Nanobody variants against a Rhodobacterales methyltransferase family protein

Target, a methyltransferase family protein from Rhodobacterales: MMATDTTPSRRATPDDVIATYDAVGPEWAKARDRRLIERRWVDRMLAAAPRNGGRRRVLDLGCGSGAPIAQYVADRGAEVTGVDASRVMLGLFQKNLPRARAFHHDMRGLRLSEKFDAILAWDSFFHLSGPDQQSMFPTFAEHAAPGCALMFTSGPSAGTAIGDVAGKPIFHESLSPKTYKGLLEMHGFKPLAFIPEDPDCGMHSVWLARFDGLPREEGPKPANKG

Starting nanobody: EVQLVESGGGLVQPGGSLRLSCAASGRIGSVWIQAWYRQAPGKGRELVAGMIGGEIDNYADSVKGRFTISRDNAKNTLYLQMNSLRPEDTAVYYCVAKWPNKFGIEPLDDNRSFYWGQGTLVTVSS

Predicted starting complex, target first:
């Protein structure tokens, strides 16, 4: 009888995520591909976002080092606010975008008391547990200005997985596309696009939605008119 | 055809409890989303709590731990148990329902096909 026990080095929980990025964040940031394969999606998000008084205020949740995505967003003339629970990663963000606002905060329970024209959670949101992801949708809506574009990455289907960041295991979870669609709609977002495992974007699964406010409806049927 | 029958509103003291119910009917099959929204005087409407597929619940941060949502799937009826009520919970509470797309395809460019009830008033007197 042969059973090969693999070393548990490939295990991770949601609770490990911040410490992992604190430990390997600089290595990860240095090694990151800077070709901006995400540009088509970022352009779609920015195009969908409103210009309130000529401004585009972008909230980057789990902003990491800010390179290359937040830098590109800022280069397009947007006002970037970065949020990251890793002080190490946020330090890199501040160096890379010295004019952007930066908040050392967990995205869970975030309350900035302001509205944004776009909200971005790229390769950050799926580190949360399923229940924590569900709880983020009120937070997205709370920070959304009318017409706000919301863009986040997920897995292609429901489940948990262990990913890799600079050689260290890291937790991933995804809800089903149907569940994400329902959460978006219930919280006033209209889904605009979902492409699972986009081959033009490194096999990322990407959601794009727009904040319409309350769910729109056809109206109650007129009272009995017959 | 579509009917959303709301009940359970009323006047209550701070710290009190109320239970709202919303029965959705008039469409074939189970409702996909059923939720409570509220509108306080002089404010916009906001989500309070809802269910997706009759099994996945979700709450506004302002009501977590005080409100509990539950559903009778056979009757497409959503219940909202409201405990530890506060004056800021004073609002008209609206039941909202959405059925699945009738083609069975999950469309990303979805029509707005939510139905709204007439509302039930909850007053928490300070």
């Amino acid at each position: 009888m042969m059973a090969t026990d693999t070393t548990p080095s490939r295990r991770a929980t949601p609770d490990d995520v911040i410490a992992t990025y604190d430990a390997v964040g600089p290595e990860w940031a240095k090694a990151r591909d800077r070709r901006l394969i995400e540009r088509r999606w970022v352009d779609r998000m920015l195009a969908a976002a409103p210009r309130n008084g000529g401004r585009r205020r972008v909230l980057d949740l789990g902003c990491g080092s800010g390179a290359p995505i937040a830098q590109y967003v800022a280069d397009r003339g947007a006002e970037v606010t970065g949020v990251d629970a890793s002080r190490v990663m946020l330090g890199l963000f501040q160096k890379n975008l010295p004019r952007a606002r930066a908040f050392h905060h967990d995205m869970r329970g975030l309350r900035l008391s302001e509205k944004f024209d776009a909200i971005l959670a790229w390769d950050s949101f799926f580190h949360l547990s399923g229940p924590d992801q569900q709880s983020m949708f009120p937070t997205f809506a709370e920070h959304a200005a009318p017409g706000c574009a919301l863009m986040f990455t997920s897995g292609p289907s429901a489940g948990t997985a262990i990913g890799d960041v600079a050689g260290k295991p890291i937790f991933h979870e995804s809800l089903s596309p149907k569940t994400y669609k329902g959460l978006l709609e219930m919280h006033g977002f209209k889904p605009l696009a979902f492409i699972p495992e986009d081959p033009d974007c490194g096999m990322h699964s990407v959601w794009l939605a727009r904040f319409d406010g309350l769910p729109r409806e056809e109206g109650p049927k007129p009272a009995n008119k017959g | 055809e579509v009917q959303l029958v709301e009940s359970g509103g009323g006047l209550v003291q701070p710290g009190g409890s109320l239970r709202l119910s919303c029965a959705a009917s008039g469409r074939i099959g189970s409702v996909w989303i059923q939720a409570w929204y509220r509108q306080a005087p002089g404010k916009g409407r906001e989500l309070v709590a809802g269910m997706i597929g009759g099994e996945i619940d979700n709450y506004a941060d302002s009501v977590k731990g005080r409100f509990t949502i539950s559903r009778d799937n056979a009757k497409n009826t959503l219940y909202l148990q409201m405990n530890s009520l506060r004056p800021e919970d004073t609002a008209v509470y609206y039941c909202v329902a959405k059925w699945p797309n009738k083609f069975g395809i999950e469309p990303l460019d979805d029509n707005r096909s939510f139905y709204w009830g007439q509302g039930t008033l909850v007053t928490v007197s300070s």

The site centers on a target helix that presents G182, L183 and M186 among the more polar K178, T179, K181, E185 and H187. The starting nanobody also reaches target Q134 and S135 on another helix, A193 and F194 on a strand, and the loop around P215. Numbering runs sequentially along each chain and follows no antibody scheme. Every structure and binding verdict here is computed, not measured. Each variant is compared with the baseline, the best design up to that point.

F114→V changes a CDR3 phenylalanine that rests against target E185 and P215. The predicted call is reduced binding, and the baseline stands. The variant has no reliable pose, but valine is probably too short to span the helix and loop as the ring does.

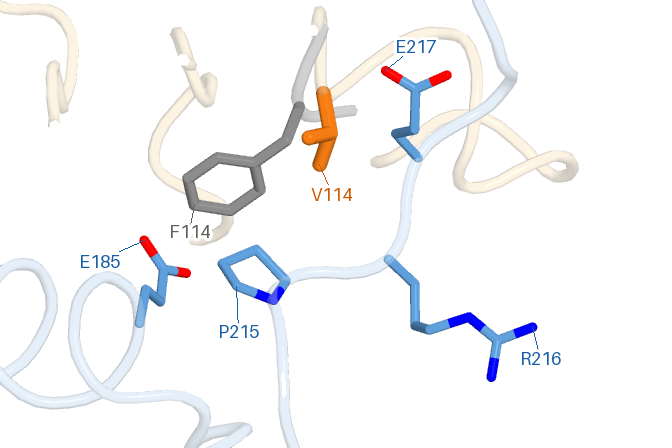
F114→V overlaid on the baseline pose, with the old side chain gray, the new one orange, and target E185, P215, R216 and E217 blue. Throughout, dashed lines are the polar contacts of just the one model drawn; the text follows the consensus of the predictions, so the two can differ.

G53→V adds a side chain at a CDR2 position with no consistent target contact. It appears beneficial to predicted binding and enters the baseline. V53 only grazes target K178, but its neighbors gain: binder I52 meets target T179, binder E55 hydrogen-bonds to that threonine, and binder I56 reaches target L183. The contact between binder L47 and target M186 is lost, as is the hydrogen bond from binder N58 to the target Q134 backbone. Replacing a flexible glycine may settle the loop against the helix.

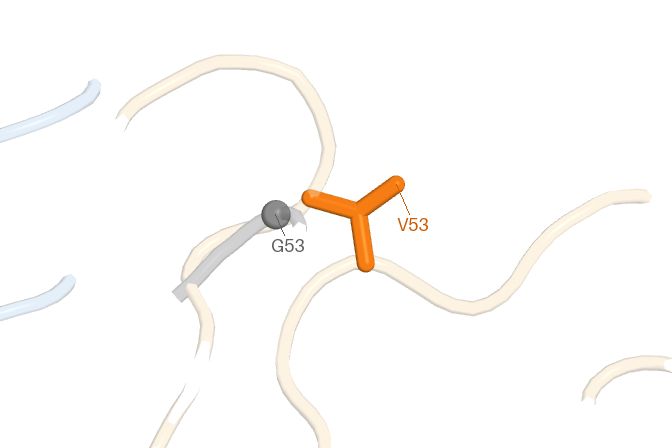
G53→V, with no target residue near enough to draw.

S113→Y puts a large aromatic group in place of a CDR3 serine that has no regular partner on the target. Predicted binding trails the baseline by a wide margin, so serine stays. No dependable pose emerges to explain this, although the ring might disturb the loop beside binder F114.

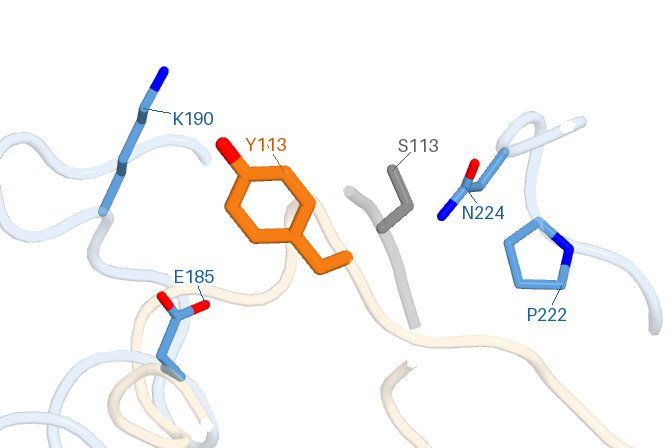
S113→Y overlaid on the baseline pose, with target E185, K190, P222 and N224.

F103→D swaps a CDR3 phenylalanine that makes no lasting target contact for a small acid. The prediction is enhanced binding, and the mutation is carried forward with V53. D103 also stays clear of the target, while binder N111 gains a hydrogen bond to target K190. An indirect effect on loop shape is plausible, but the contacts do not establish the cause.

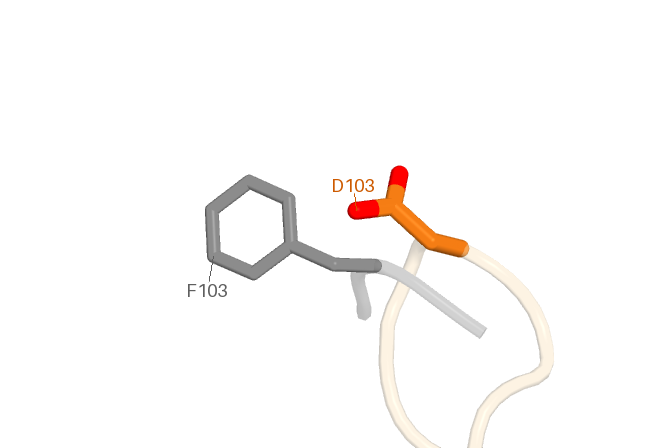
F103→D, with no target residue within drawing range.

I52→Q makes a polar residue of the CDR2 isoleucine that lies across target K178, T179, G182, L183 and M186. It appears highly detrimental to modelled binding and is dropped. The variant cannot be placed with confidence. Target G182, having no side chain, likely leaves a hollow in the helix that a branched hydrocarbon fills well, whereas a buried amide would need hydrogen-bond partners.

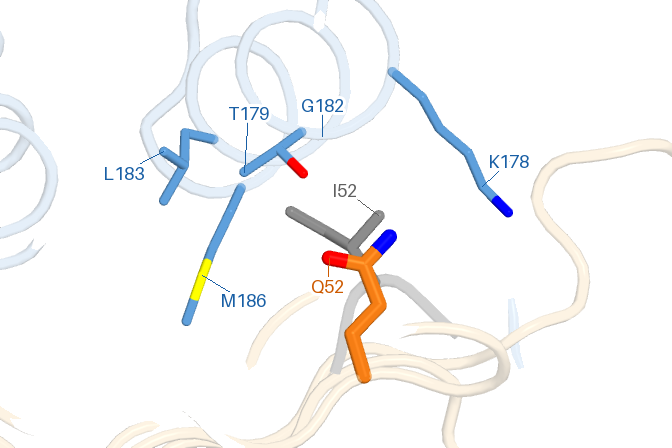
I52→Q with target K178, T179, G182, L183 and M186.

G50→Y enlarges a CDR2 glycine that just brushes target M186. Computed binding falls behind the baseline, and glycine is retained. The tyrosine lies against target M186 and H187 and hydrogen-bonds to the histidine, and other binder residues also gain contact with M186. However, binder Y37 loses its hydrogen bond to the M186 backbone, while binder W32 and I33 lose target E185 and G182, respectively. The ring seems to win its contacts at the expense of more useful ones.

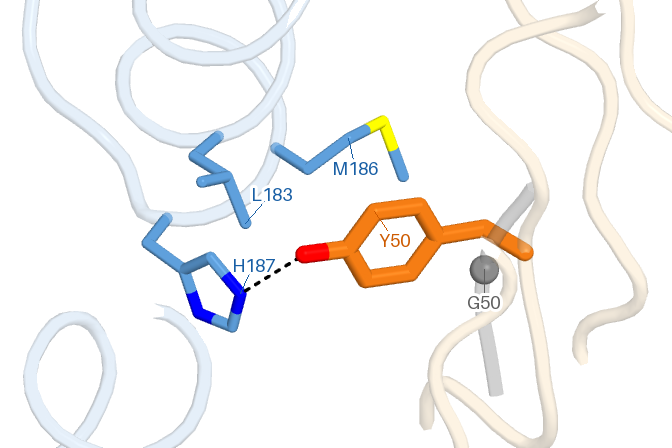
G50→Y with target L183, M186 and H187.

E55→S shortens a CDR2 glutamate that hydrogen-bonds to target S176 and T179 and leans on K178. The computed verdict is weaker binding, leaving the baseline unchanged. In a shifted pose, serine only skims target Q134 and T179, binder I56 engages target P131, and binder W32 and I33 part from target E185. Serine presumably lacks the reach to hold the start of the helix.

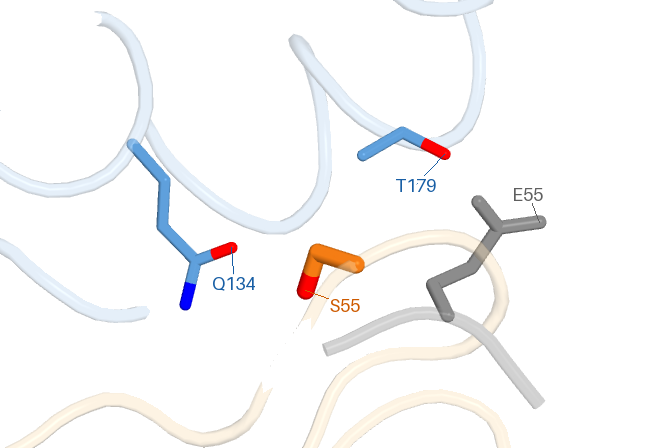
E55→S with target Q134 and T179, the earlier binder overlaid on the variant's pose.

E55→L gives the same position a nonpolar side chain, removing the carboxylate that bonds to target S176 and T179. It appears detrimental to predicted binding and is not kept. Leucine makes only glancing contact with target T179. Binder D110 gains a salt bridge to target K181, but binder W32 and I33 again lose target E185. Hydrophobic bulk seems a poor substitute for the hydrogen bonds.

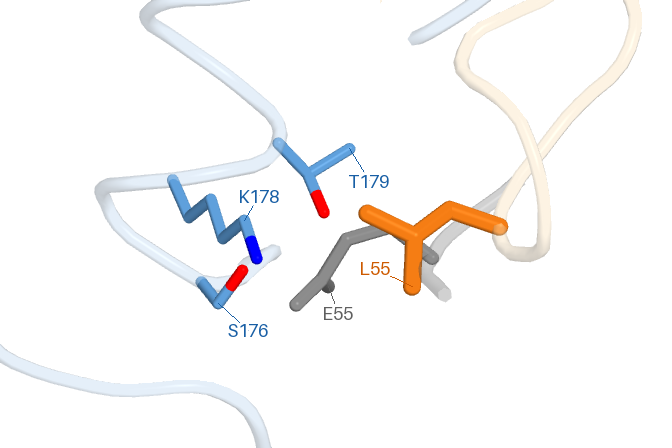
E55→L with target S176, K178 and T179.

E55→R reverses the charge of that glutamate, next to target S176, K178 and T179. Expected binding lags far behind the baseline, which keeps E55. There is no trustworthy pose to inspect, though repulsion between arginine and target K178 is a reasonable guess.

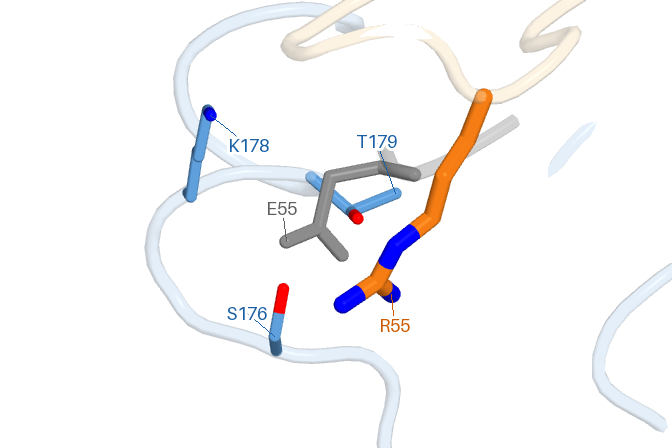
E55→R overlaid on the baseline pose, with target S176, K178 and T179.

N58→I replaces a CDR2 asparagine that sits against target L183 and M186 and hydrogen-bonds to H187. The predicted call is stronger binding, and I58 joins V53 and D103 in the baseline. Isoleucine keeps both nonpolar partners but gives up the hydrogen bond, and the bond from binder N111 to target K190 also disappears. A better match to the leucine and methionine surface probably outweighs those losses.

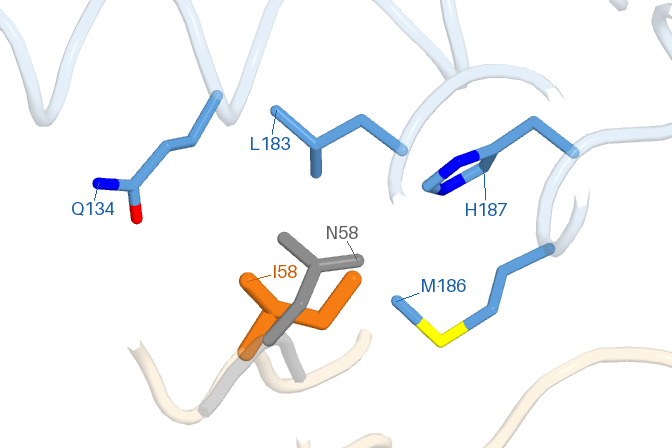
N58→I with target Q134, L183, M186 and H187.

S113→K places a positive charge at a CDR3 serine that now lightly touches target E217. It appears inconsequential for predicted binding, so the baseline keeps serine. Lysine makes similarly faint contact with target E218. Its flexible chain may escape into solvent in a way the earlier tyrosine cannot.

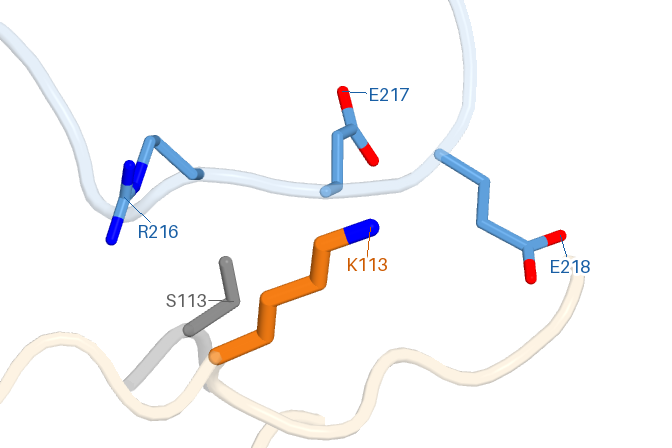
S113→K with target R216, E217 and E218.

I52→W sets a much larger hydrophobic group where isoleucine covers target G182 and the surrounding K178, T179, L183 and M186. Modelled binding falls far short of the baseline, and the mutation is set aside. No convincing pose is found. Together with the glutamine result, this suggests that the position demands a particular shape as well as nonpolar character.

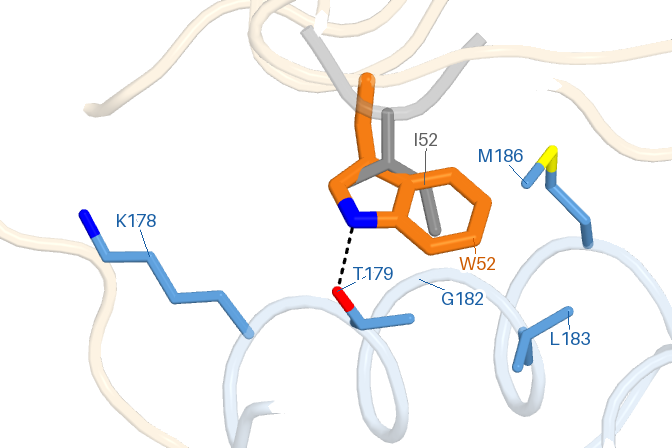
I52→W with target K178, T179, G182, L183 and M186.

E55→R returns on the baseline carrying I58, where glutamate still bonds to target S176 and T179 and rests on K178. The prediction is reduced binding, and E55 remains. This time a pose is available: arginine keeps a hydrogen bond to target S176, loses the one to T179, and brings its positive charge near K178. Binder I52 loses contact with that lysine, and binder V53 loses a backbone hydrogen bond to it. This supports the inference that the site prefers an acid.

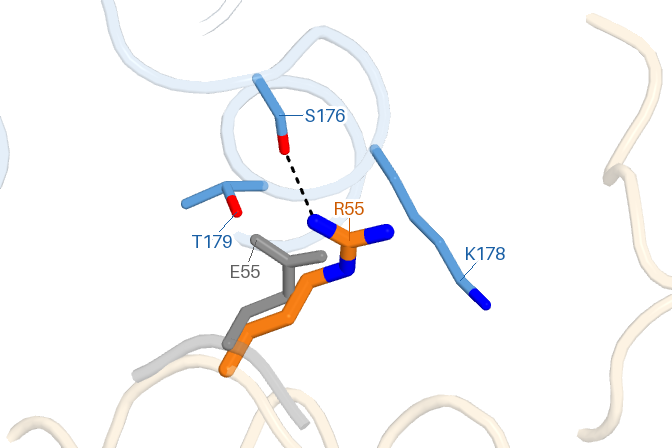
E55→R with target S176, K178 and T179.

I52→N introduces an amide close in size to the isoleucine spanning the target helix from K178 to M186. It appears severely detrimental to computed binding and is discarded. The pose moves, leaving asparagine without a stable target contact. Binder V53 takes up target G182 and M186, while binder W32 loses target K178 and K181. The patch seems to favor a hydrocarbon partner, and supplying one from the next position does not make up the loss.

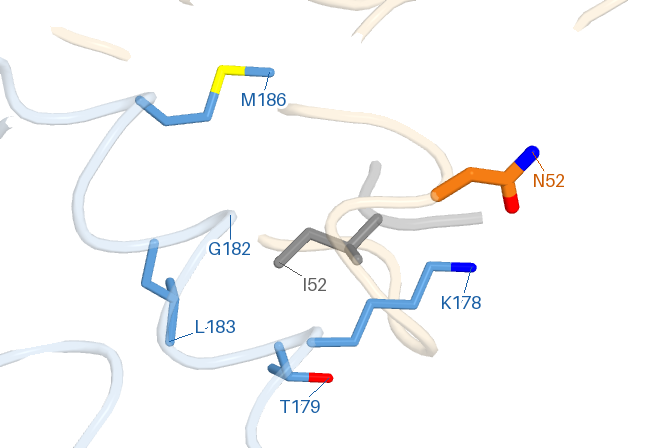
I52→N with target K178, T179, G182, L183 and M186.

I56→T substitutes a smaller, more polar residue for the CDR2 isoleucine touching target Q134, T179 and L183. Predicted binding ranks far below the baseline, so isoleucine stays. Threonine meets target P131 instead, in an altered pose where binder W32, I33 and I52 each lose some contact with the helix. The nonpolar reach of I56 likely helps keep the nanobody aligned.

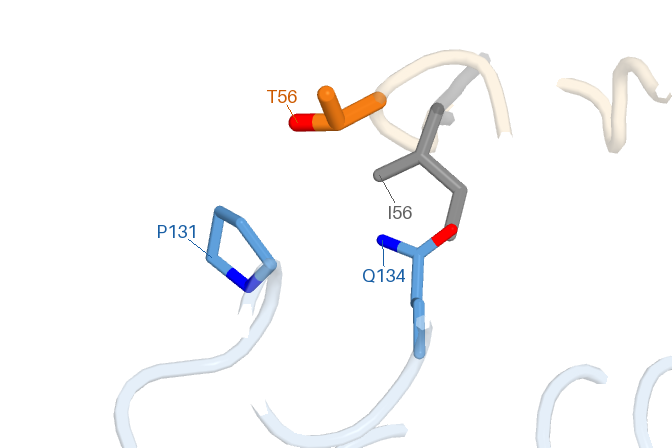
I56→T with target P131 and Q134, the earlier binder overlaid on the variant's pose.

G50→Y is repeated with I58 present, the glycine still in marginal contact with target M186. The computed call is greatly reduced binding, and the baseline holds. The variant yields no reliable pose. Crowding near target M186 would fit both tyrosine results, though the contacts do not show why the penalty is larger here.

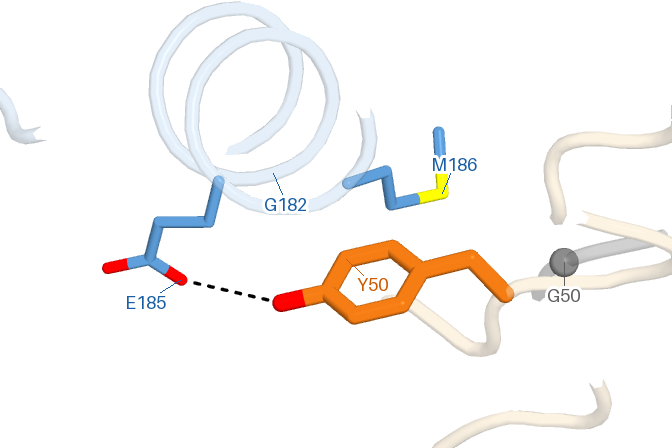
G50→Y with target G182, E185 and M186.

I52→G removes the side chain that contacts target K178, T179, G182, L183 and M186. It appears strongly detrimental to predicted binding and is not adopted. The pose is uncertain, but glycine would presumably leave the hollow empty and loosen CDR2.

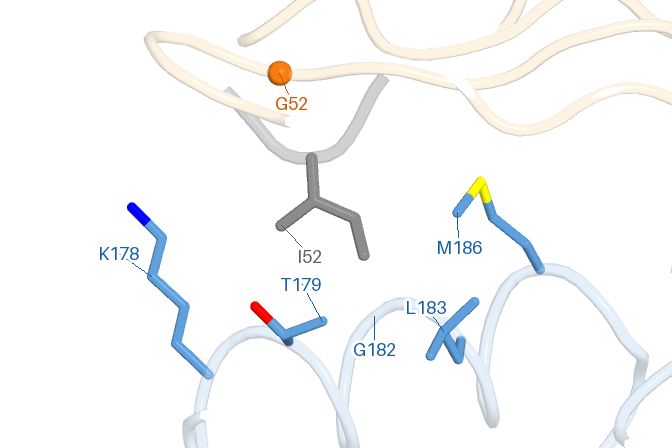
I52→G overlaid on the baseline pose, with target K178, T179, G182, L183 and M186.

The best design overall is G53→V/N58→I/F103→D. Its predicted binding is far better than that of the start, and its interface is modelled with confidence.

Final nanobody: EVQLVESGGGLVQPGGSLRLSCAASGRIGSVWIQAWYRQAPGKGRELVAGMIVGEIDIYADSVKGRFTISRDNAKNTLYLQMNSLRPEDTAVYYCVAKWPNKDGIEPLDDNRSFYWGQGTLVTVSS

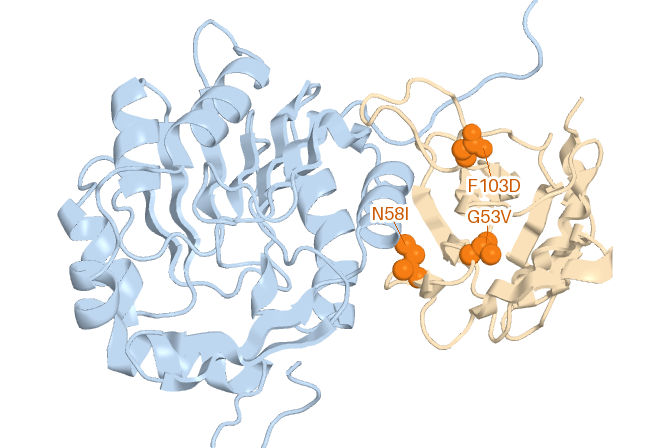
The whole final complex, with the target pale blue, the binder pale orange, and the side chains that differ from the start as orange spheres.

The predictions favor a binder that covers the target helix with branched, nonpolar CDR2 side chains: I52 over target G182, I56 against target T179 and L183, and I58 against target L183 and M186. At the polar edge they favor glutamate at binder position 55, hydrogen-bonding to target S176 and T179 beside K178. They also prefer valine to glycine at binder position 53 and aspartate to phenylalanine at 103, possibly for their effects on the loops, and phenylalanine to valine at 114, against target E185 and P215.

The rest of the modelled interface is untested by mutation. Binder W32 and I33 lie on the helix, Y37 bonds to the target M186 backbone, and L47 meets target H187. Binder K98 forms a salt bridge with target E185, L108 covers the target strand from P191 to F194, and W116 rests on target P215 and E217.

Within the binder, the predictions argue most strongly against an amide, tryptophan or glycine at 52, threonine at 56, and tyrosine at 50 or 113. They also disfavor a short, nonpolar or positive side chain at 55. Added bulk is best judged by whether the existing fit along the helix survives it.